# Nanobody substitutions against a Bradyrhizobium DUF2190 protein

A surface built largely from loops and small residues offers a binder few large side chains to grip. This site on a DUF2190 family protein from Bradyrhizobium posed that problem, mixing exposed backbone with aspartates, amides and a modest nonpolar patch. All structures and changes in binding described here came from computation, not experiment.

Target sequence: MAPRTAYRQPQAGGQGFARTKKVFGGPVLTLTAADIALNAQTAIMRVPKGFVLMSWTGTVGDIDSGATLMLAIGDAGNNARFMAASNIGQAGAALPALAAGGVLYEFTDDTDILLTATVAGAGLAATPTINVLMEGYMK

Starting nanobody (VHH): EVQLVESGGGLVQAGGSLGLSCSASGLISSIKAMGWYRQAPGKQREFVARIKTDGITYYADTVKGRFTISRDNAKNTVYLQMNSLKPEDTAVYYCSSLKIFEPYYWGQGTLVTVSS

Predicted starting complex, target first:
Amino acid sequence: MAPRTAYRQPQAGGQGFARTKKVFGGPVLTLTAADIALNAQTAIMRVPKGFVLMSWTGTVGDIDSGATLMLAIGDAGNNARFMAASNIGQAGAALPALAAGGVLYEFTDDTDILLTATVAGAGLAATPTINVLMEGYMK
Amino acid sequence: EVQLVESGGGLVQAGGSLGLSCSASGLISSIKAMGWYRQAPGKQREFVARIKTDGITYYADTVKGRFTISRDNAKNTVYLQMNSLKPEDTAVYYCSSLKIFEPYYWGQGTLVTVSS
Repeated sequence: MAPRTAYRQPQAGGQGFARTKKVFGGPVLTLTAADIALNAQTAIMRVPKGFVLMSWTGTVGDIDSGATLMLAIGDAGNNARFMAASNIGQAGAALPALAAGGVLYEFTDDTDILLTATVAGAGLAATPTINVLMEGYMK
Repeated sequence: EVQLVESGGGLVQAGGSLGLSCSASGLISSIKAMGWYRQAPGKQREFVARIKTDGITYYADTVKGRFTISRDNAKNTVYLQMNSLKPEDTAVYYCSSLKIFEPYYWGQGTLVTVSS
């Protein structure tokens, strides 16, 4: 029994534009004690209107000495659009894959990317850092 | 899954000392830190001490200088040495383990009572 063809047959002869990759963010940022207070928000980068987010890479350090901190990454409209609240800052790790709602997300305005402490940390660890690179294209 | 088993709790006089231990078993290879929390009656659970797999330690201000956390990596066991105990240290002490992107794993707790 032949496999079912689930994809649509290709259209003849399409042409696309080569889109230049764009990267935003990059520097390692050092957080303060105020940044890990309950509901504190920290703008970690700004992306322009028309940017379409494809992927990201980066790290979060060991930020919270007391191992209570929960962090989300998003924007003013949804503080968890790119990363749901997680314990990443309690021991440090590479960023996880983008949350599903963040993949191919099109920014309709110049937008600050926000780190939100959804549960407060107890105090800063020695190297309380974050760095995030967002990769995509301009529409 | 991680299973955590605390031991060493009991009754001790103020000014005394007590050692707690916690053994981890199960899927332990990705544990990044282990630590101790405590909960007194009618209060929220509070952080006490944490040790990372690289040996770096953290303490709550209320216990600094009196409590010492240590780890035996070969046994996957953490210890909490509690010295100069005060009645306000009375609580159920919970062992915890940390894996990034997972909920905390918790033990069943061990009661420490500090009298007079």

Residues are numbered sequentially along each chain, without an antibody numbering scheme. In the starting model, the binder's CDR2 faced the target loop around Asp62, while CDR3 lay mainly against the target stretch from Ser86 to Pro96. All substitutions were in the binder, and each variant was compared with the parent sequence, meaning the best design up to that point.

## Arg50Thr/Tyr58Leu

Arg50Thr/Tyr58Leu was predicted to destabilize the complex severely. In CDR2, Arg50 had formed a salt bridge with target Asp62, hydrogen-bonded to the backbone of Asp64 and Gln90, and rested on Ala67. Tyr58 had also bonded to Asp62 while lying against target Ser65 and Ala125. The variant could not be placed reliably, perhaps because threonine is short and uncharged and leucine has no side-chain donor.

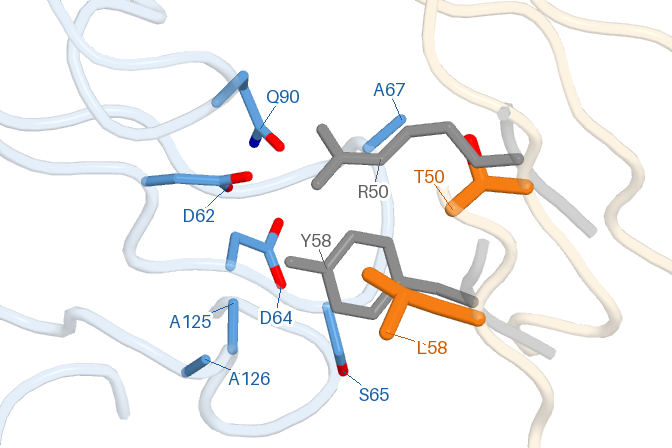
Arg50Thr/Tyr58Leu near target Asp62, Asp64, Ser65 and Gln90, with old side chains gray, new ones orange and target residues blue. In every panel, a dashed line is a polar contact in that particular model; the text goes by what most predictions agree on, which may be fewer bonds.

## Ile100Leu/Phe101Asn

Ile100Leu/Phe101Asn gave a large predicted loss. In CDR3, Ile100 had packed against target Asn87, Ile88, Ala91 and Ala93, while Phe101 covered Ser86, Ile88 and Pro96 and bonded to Asn87 through its backbone. No dependable binding geometry emerged. A small, polar asparagine would be a poor cover for this largely nonpolar patch, although leucine's different branching may also have mattered.

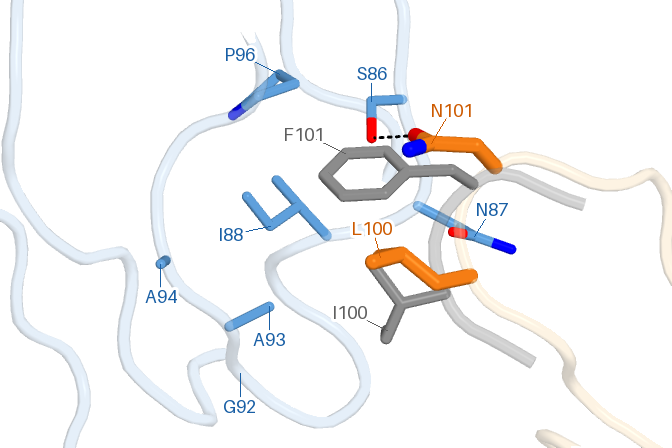
Ile100Leu/Phe101Asn beside target Asn87, Ile88, Ala93 and Pro96.

## Leu98Ala/Tyr104Met

The Leu98Ala/Tyr104Met variant ranked worse. Both CDR3 residues had met target Gln90, Leu98 by packing and Tyr104 by a hydrogen bond, and Tyr104 had also bonded to the Ala67 backbone. Alanine offers less packing surface and methionine lacks the hydroxyl, but the variant's placement was too uncertain to show which mattered.

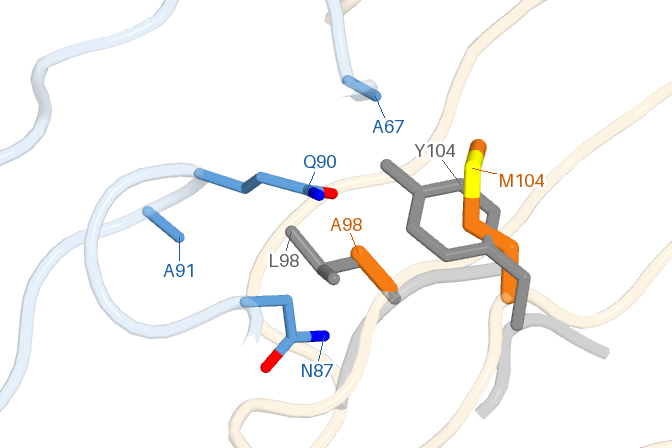
Leu98Ala/Tyr104Met with target Ala67, Asn87, Gln90 and Ala91.

## Lys99Ser/Ile100Leu

Predicted affinity decreased with Lys99Ser/Ile100Leu, and the model settled on no clear arrangement. Lys99 had bonded to target Asn87 through its backbone, which serine could in principle still do. Suspicion therefore fell on leucine's fit against target Ile88 and Ala93, although serine might have altered the shape of CDR3.

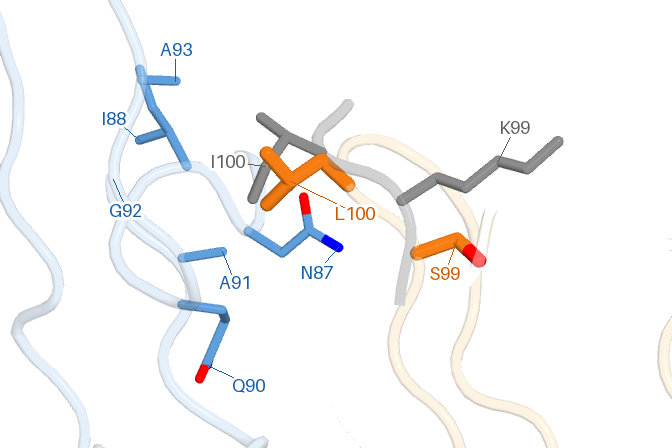
Lys99Ser/Ile100Leu near target Asn87, Ile88, Ala91 and Ala93.

## Lys32Trp/Tyr58His

With Lys32Trp/Tyr58His, the modelled interaction got weaker. Lys32 in CDR1 had leaned on target Ala91, where a rigid indole might be hard to accommodate. Histidine is shorter than tyrosine and may have fallen short of target Asp62. Neither idea could be checked, as the variant's position was unresolved.

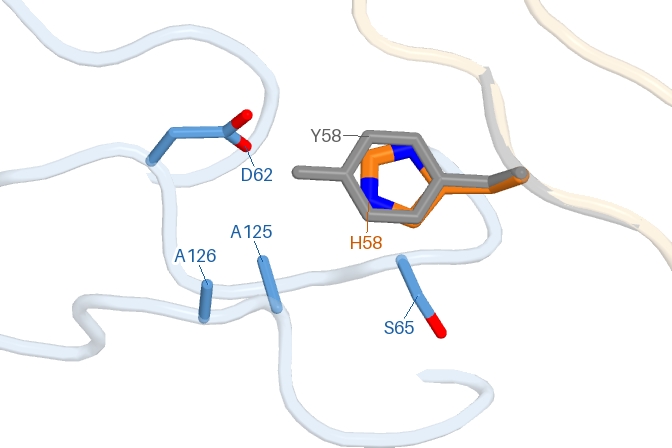
Tyr58His near target Asp62, Ser65 and Ala125, with the variant superimposed on the parent's pose.

## Arg50Pro/Ile100Leu

Arg50Pro/Ile100Leu ranked far worse and yielded no trustworthy complex. Proline removed the charged group that had bridged to target Asp62 and, lacking a backbone NH, may have distorted the binder's strand. Leucine again replaced the isoleucine fitted against target Ile88, so both CDR2 and CDR3 were altered at the interface.

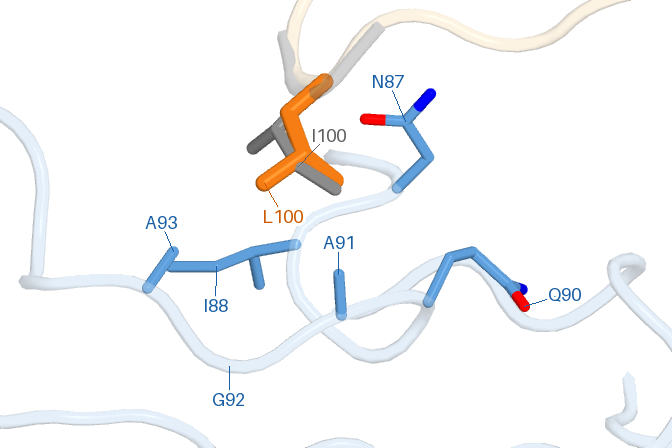
Ile100Leu beside target Asn87, Ile88, Ala91 and Ala93.

## Ser30Gly/Tyr104Asp

Ser30Gly/Tyr104Asp produced a predicted gain and became the parent sequence. Position 30 in CDR1 made no persistent target contact as either serine or glycine. Asp104 gave up the tyrosine's hydrogen bonds to target Gln90 and the Ala67 backbone, and only grazed Asn87 and Gln90. The contacts did not explain the gain. Altered loop flexibility or relief of crowding was possible, and neither substitution could be credited alone.

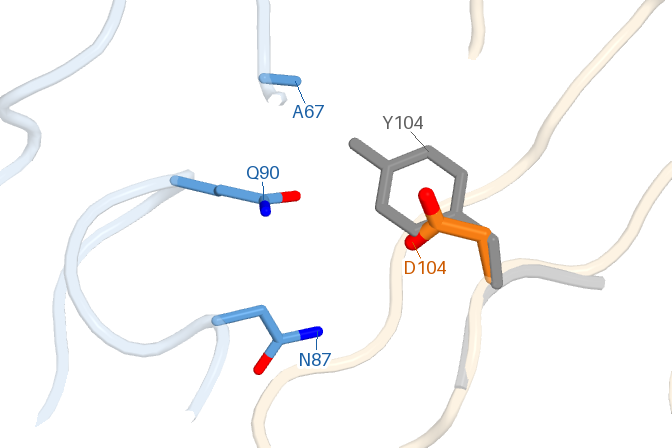
Tyr104Asp with target Ala67, Asn87 and Gln90.

## Arg50Glu/Leu98Val

A large predicted loss followed Arg50Glu/Leu98Val. In the new parent, Arg50 still paired with target Asp62 and now bonded to the backbone of Ser65 and Gln90. Glutamate would probably be repelled by this acidic loop, while valine shortened the side chain resting on target Gln90. The variant could not be positioned with confidence.

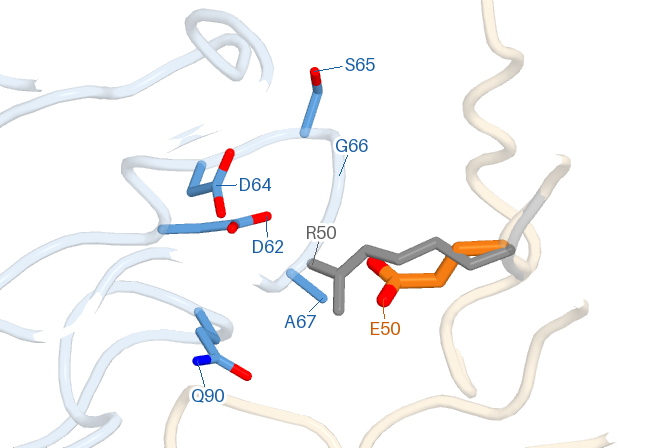
Arg50Glu near target Asp62, Asp64, Ser65 and Gln90, with the variant overlaid on the parent's pose.

## Arg50Met/Tyr58Ala

Arg50Met/Tyr58Ala was predicted to destabilize the complex strongly, leaving its geometry undefined. Methionine kept much of arginine's length but neither its charge nor its donors, and alanine removed the ring lying on target Ser65 and Ala125. As with Arg50Thr/Tyr58Leu, neither position could still bond to target Asp62, a plausible cause of the loss.

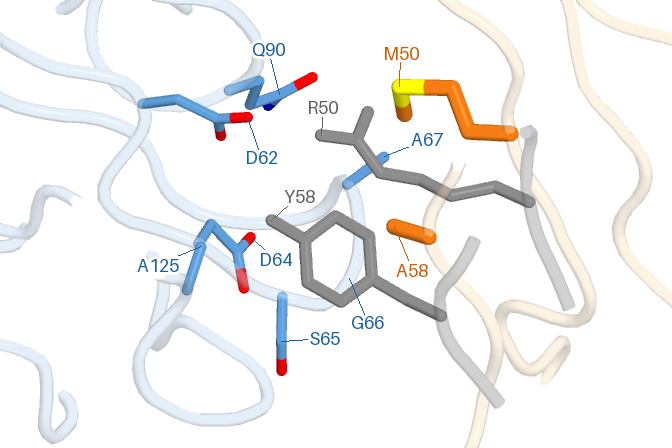
Arg50Met/Tyr58Ala facing target Asp62, Ser65, Ala67 and Ala125.

## Arg50Thr/Leu98Phe

Arg50Thr/Leu98Phe left predicted affinity about unchanged and was not carried forward. Thr50 lost the salt bridge and merely brushed target Ser65 and Gly66, whereas Phe98 extended the packing on target Gln90 to Ala67 and Ala91. Elsewhere, framework Tyr37 and Phe47 met target Thr68 and Ala122, respectively, and binder Lys52 bonded to the target's Asp64 backbone. Tyr58 lost its bond to target Asp62, and Ile100 its contact with target Asn87. Arg50 was thus replaceable in this combination, possibly because the new contacts compensated.

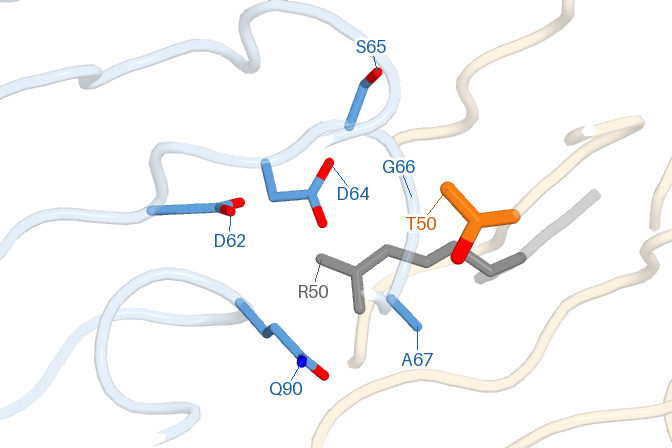
Arg50Thr near target Asp62, Ser65, Gly66 and Gln90.

## Lys52Leu/Tyr58Arg

Lys52Leu/Tyr58Arg was predicted to stabilize the complex and became the parent sequence. Lys52 had formed a salt bridge with target Asp62, whereas Leu52 packed on target Ala91. Arg58 supplied a salt bridge to Asp62 in place of the tyrosine's hydrogen bond, kept the Ser65 contact, and bonded to the backbone of target Asp64 and Gln90. Its long, donor-rich side chain seemed suited to a carboxylate amid exposed carbonyls, though the gain belonged to the pair.

Binder Arg50 shifted its bond from the backbone of target Gln90 to the side chain. Phe47 gained packing on target Ala67 and Leu98 on target Asn87, while Ile100 lost target Ala91.

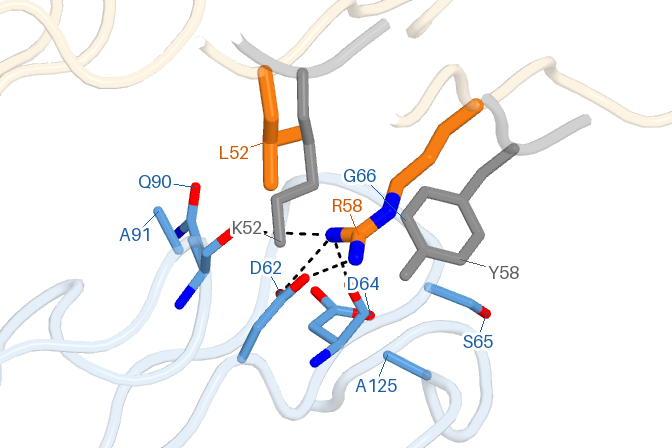
Lys52Leu/Tyr58Arg with target Asp62, Asp64, Ser65, Gln90 and Ala91.

## Ile56Phe/Ile100Ala

The modelled interaction became much weaker with Ile56Phe/Ile100Ala, and no convincing complex was obtained. Ile56 in CDR2 had only skimmed target Asp62, so it had little contact to lose, although phenylalanine could have crowded that loop. Alanine at 100 probably left target Asn87, Ile88 and Ala93 poorly covered.

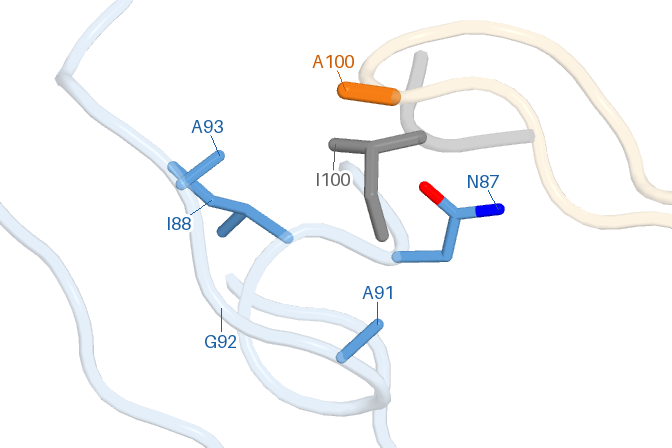
Ile100Ala beside target Asn87, Ile88 and Ala93.

## Arg58Ile/Phe101Trp

Arg58Ile/Phe101Trp sharply decreased predicted affinity. Isoleucine could reproduce neither the salt bridge to target Asp62 nor the bonds to the target backbone. Tryptophan remained aromatic but may have been too large for the phenylalanine's place on target Ser86, Ile88 and Pro96. The variant's orientation was uncertain, and the two effects could not be separated.

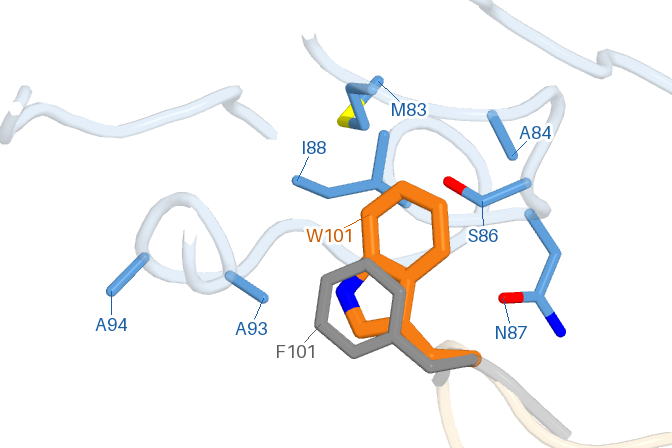
Phe101Trp near target Ser86, Asn87 and Ile88, with the variant laid over the parent's pose.

## Arg50Phe/Ile100Arg

Arg50Phe/Ile100Arg ranked far worse, with no reliable placement. In this parent, Arg50 rested on target Ala67 and hydrogen-bonded to Gln90, a bond that a phenyl ring could not make. Arginine at 100 would bring a charge onto target Ile88 and Ala93, which offer it no counter-charge.

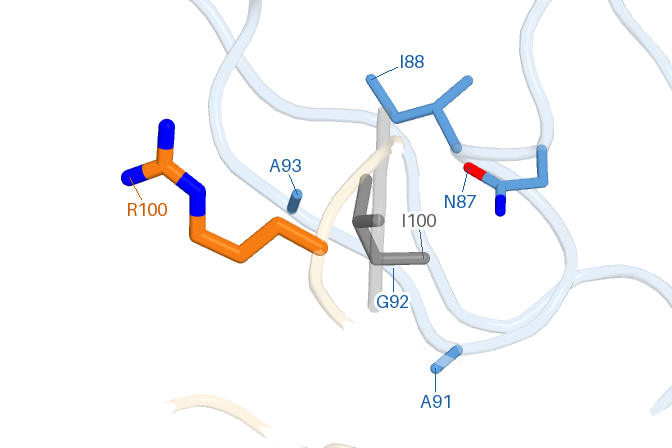
Ile100Arg near target Asn87, Ile88 and Ala93.

## Ile100Val/Asp104Tyr

Ile100Val/Asp104Tyr gave a predicted loss. Valine kept the packing on target Ile88 and Ala93 but no longer reached Asn87. Where Asp104 had scarcely met target Asn87, the restored tyrosine packed on Gln90 and regained its hydrogen bonds to Gln90 and the Ala67 backbone. Those added contacts did not bring a net gain, suggesting that the shorter valine was costly, that tyrosine carried a hidden penalty, or both.

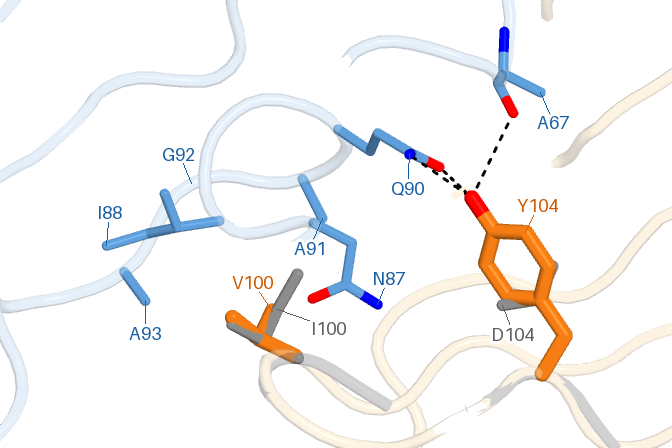
Ile100Val/Asp104Tyr with target Ala67, Asn87, Ile88, Gln90 and Ala93.

## The resulting design

The best design carried Ser30Gly/Lys52Leu/Tyr58Arg/Tyr104Asp. It ranked far better than the starting nanobody, and its predicted interface was moderately confident.

Final sequence: EVQLVESGGGLVQAGGSLGLSCSASGLISGIKAMGWYRQAPGKQREFVARILTDGITRYADTVKGRFTISRDNAKNTVYLQMNSLKPEDTAVYYCSSLKIFEPDYWGQGTLVTVSS

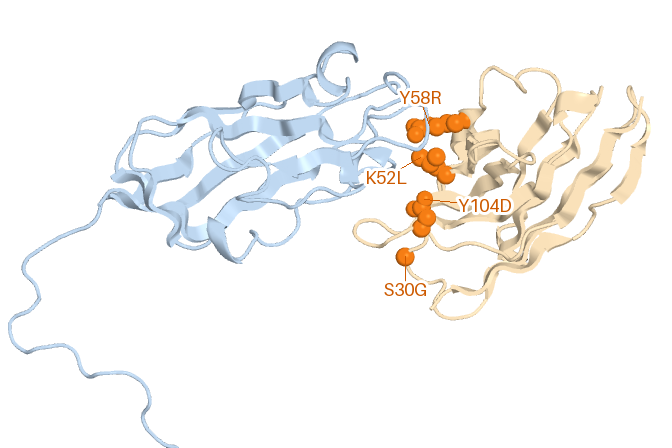
The whole final complex, with the target pale blue, the binder pale orange and side chains that differ from the start as orange spheres.

## What the predictions favor at this site

The predictions favored a long, positive hydrogen-bond donor facing target Asp62 and the nearby backbone, supplied by Arg58 in combination with a nonpolar Leu52 against target Ala91. Binder Arg50 bonded to target Gln90 and joined framework Tyr37 and Phe47 around target Ala67. Its replacement was tolerated only as threonine alongside Phe98.

In CDR3, they favored closely fitting hydrophobic side chains: Leu98 on target Asn87 and Gln90, Ile100 on Asn87, Ile88 and Ala93, and Phe101 on Ser86, Ile88 and Pro96. The backbone of binder residues 99, 101 and 102 bonded to target Asn87, so this loop's shape is probably worth preserving. Position 104 needed little direct contact, and aspartate there accompanied the better rankings.

Disfavored variants put an acid or proline at 50, removed the donor at 58, shrank residue 98, or replaced Ile100 or Phe101, even with similar residues. Because substitutions always came in pairs, each of these preferences remains an inference.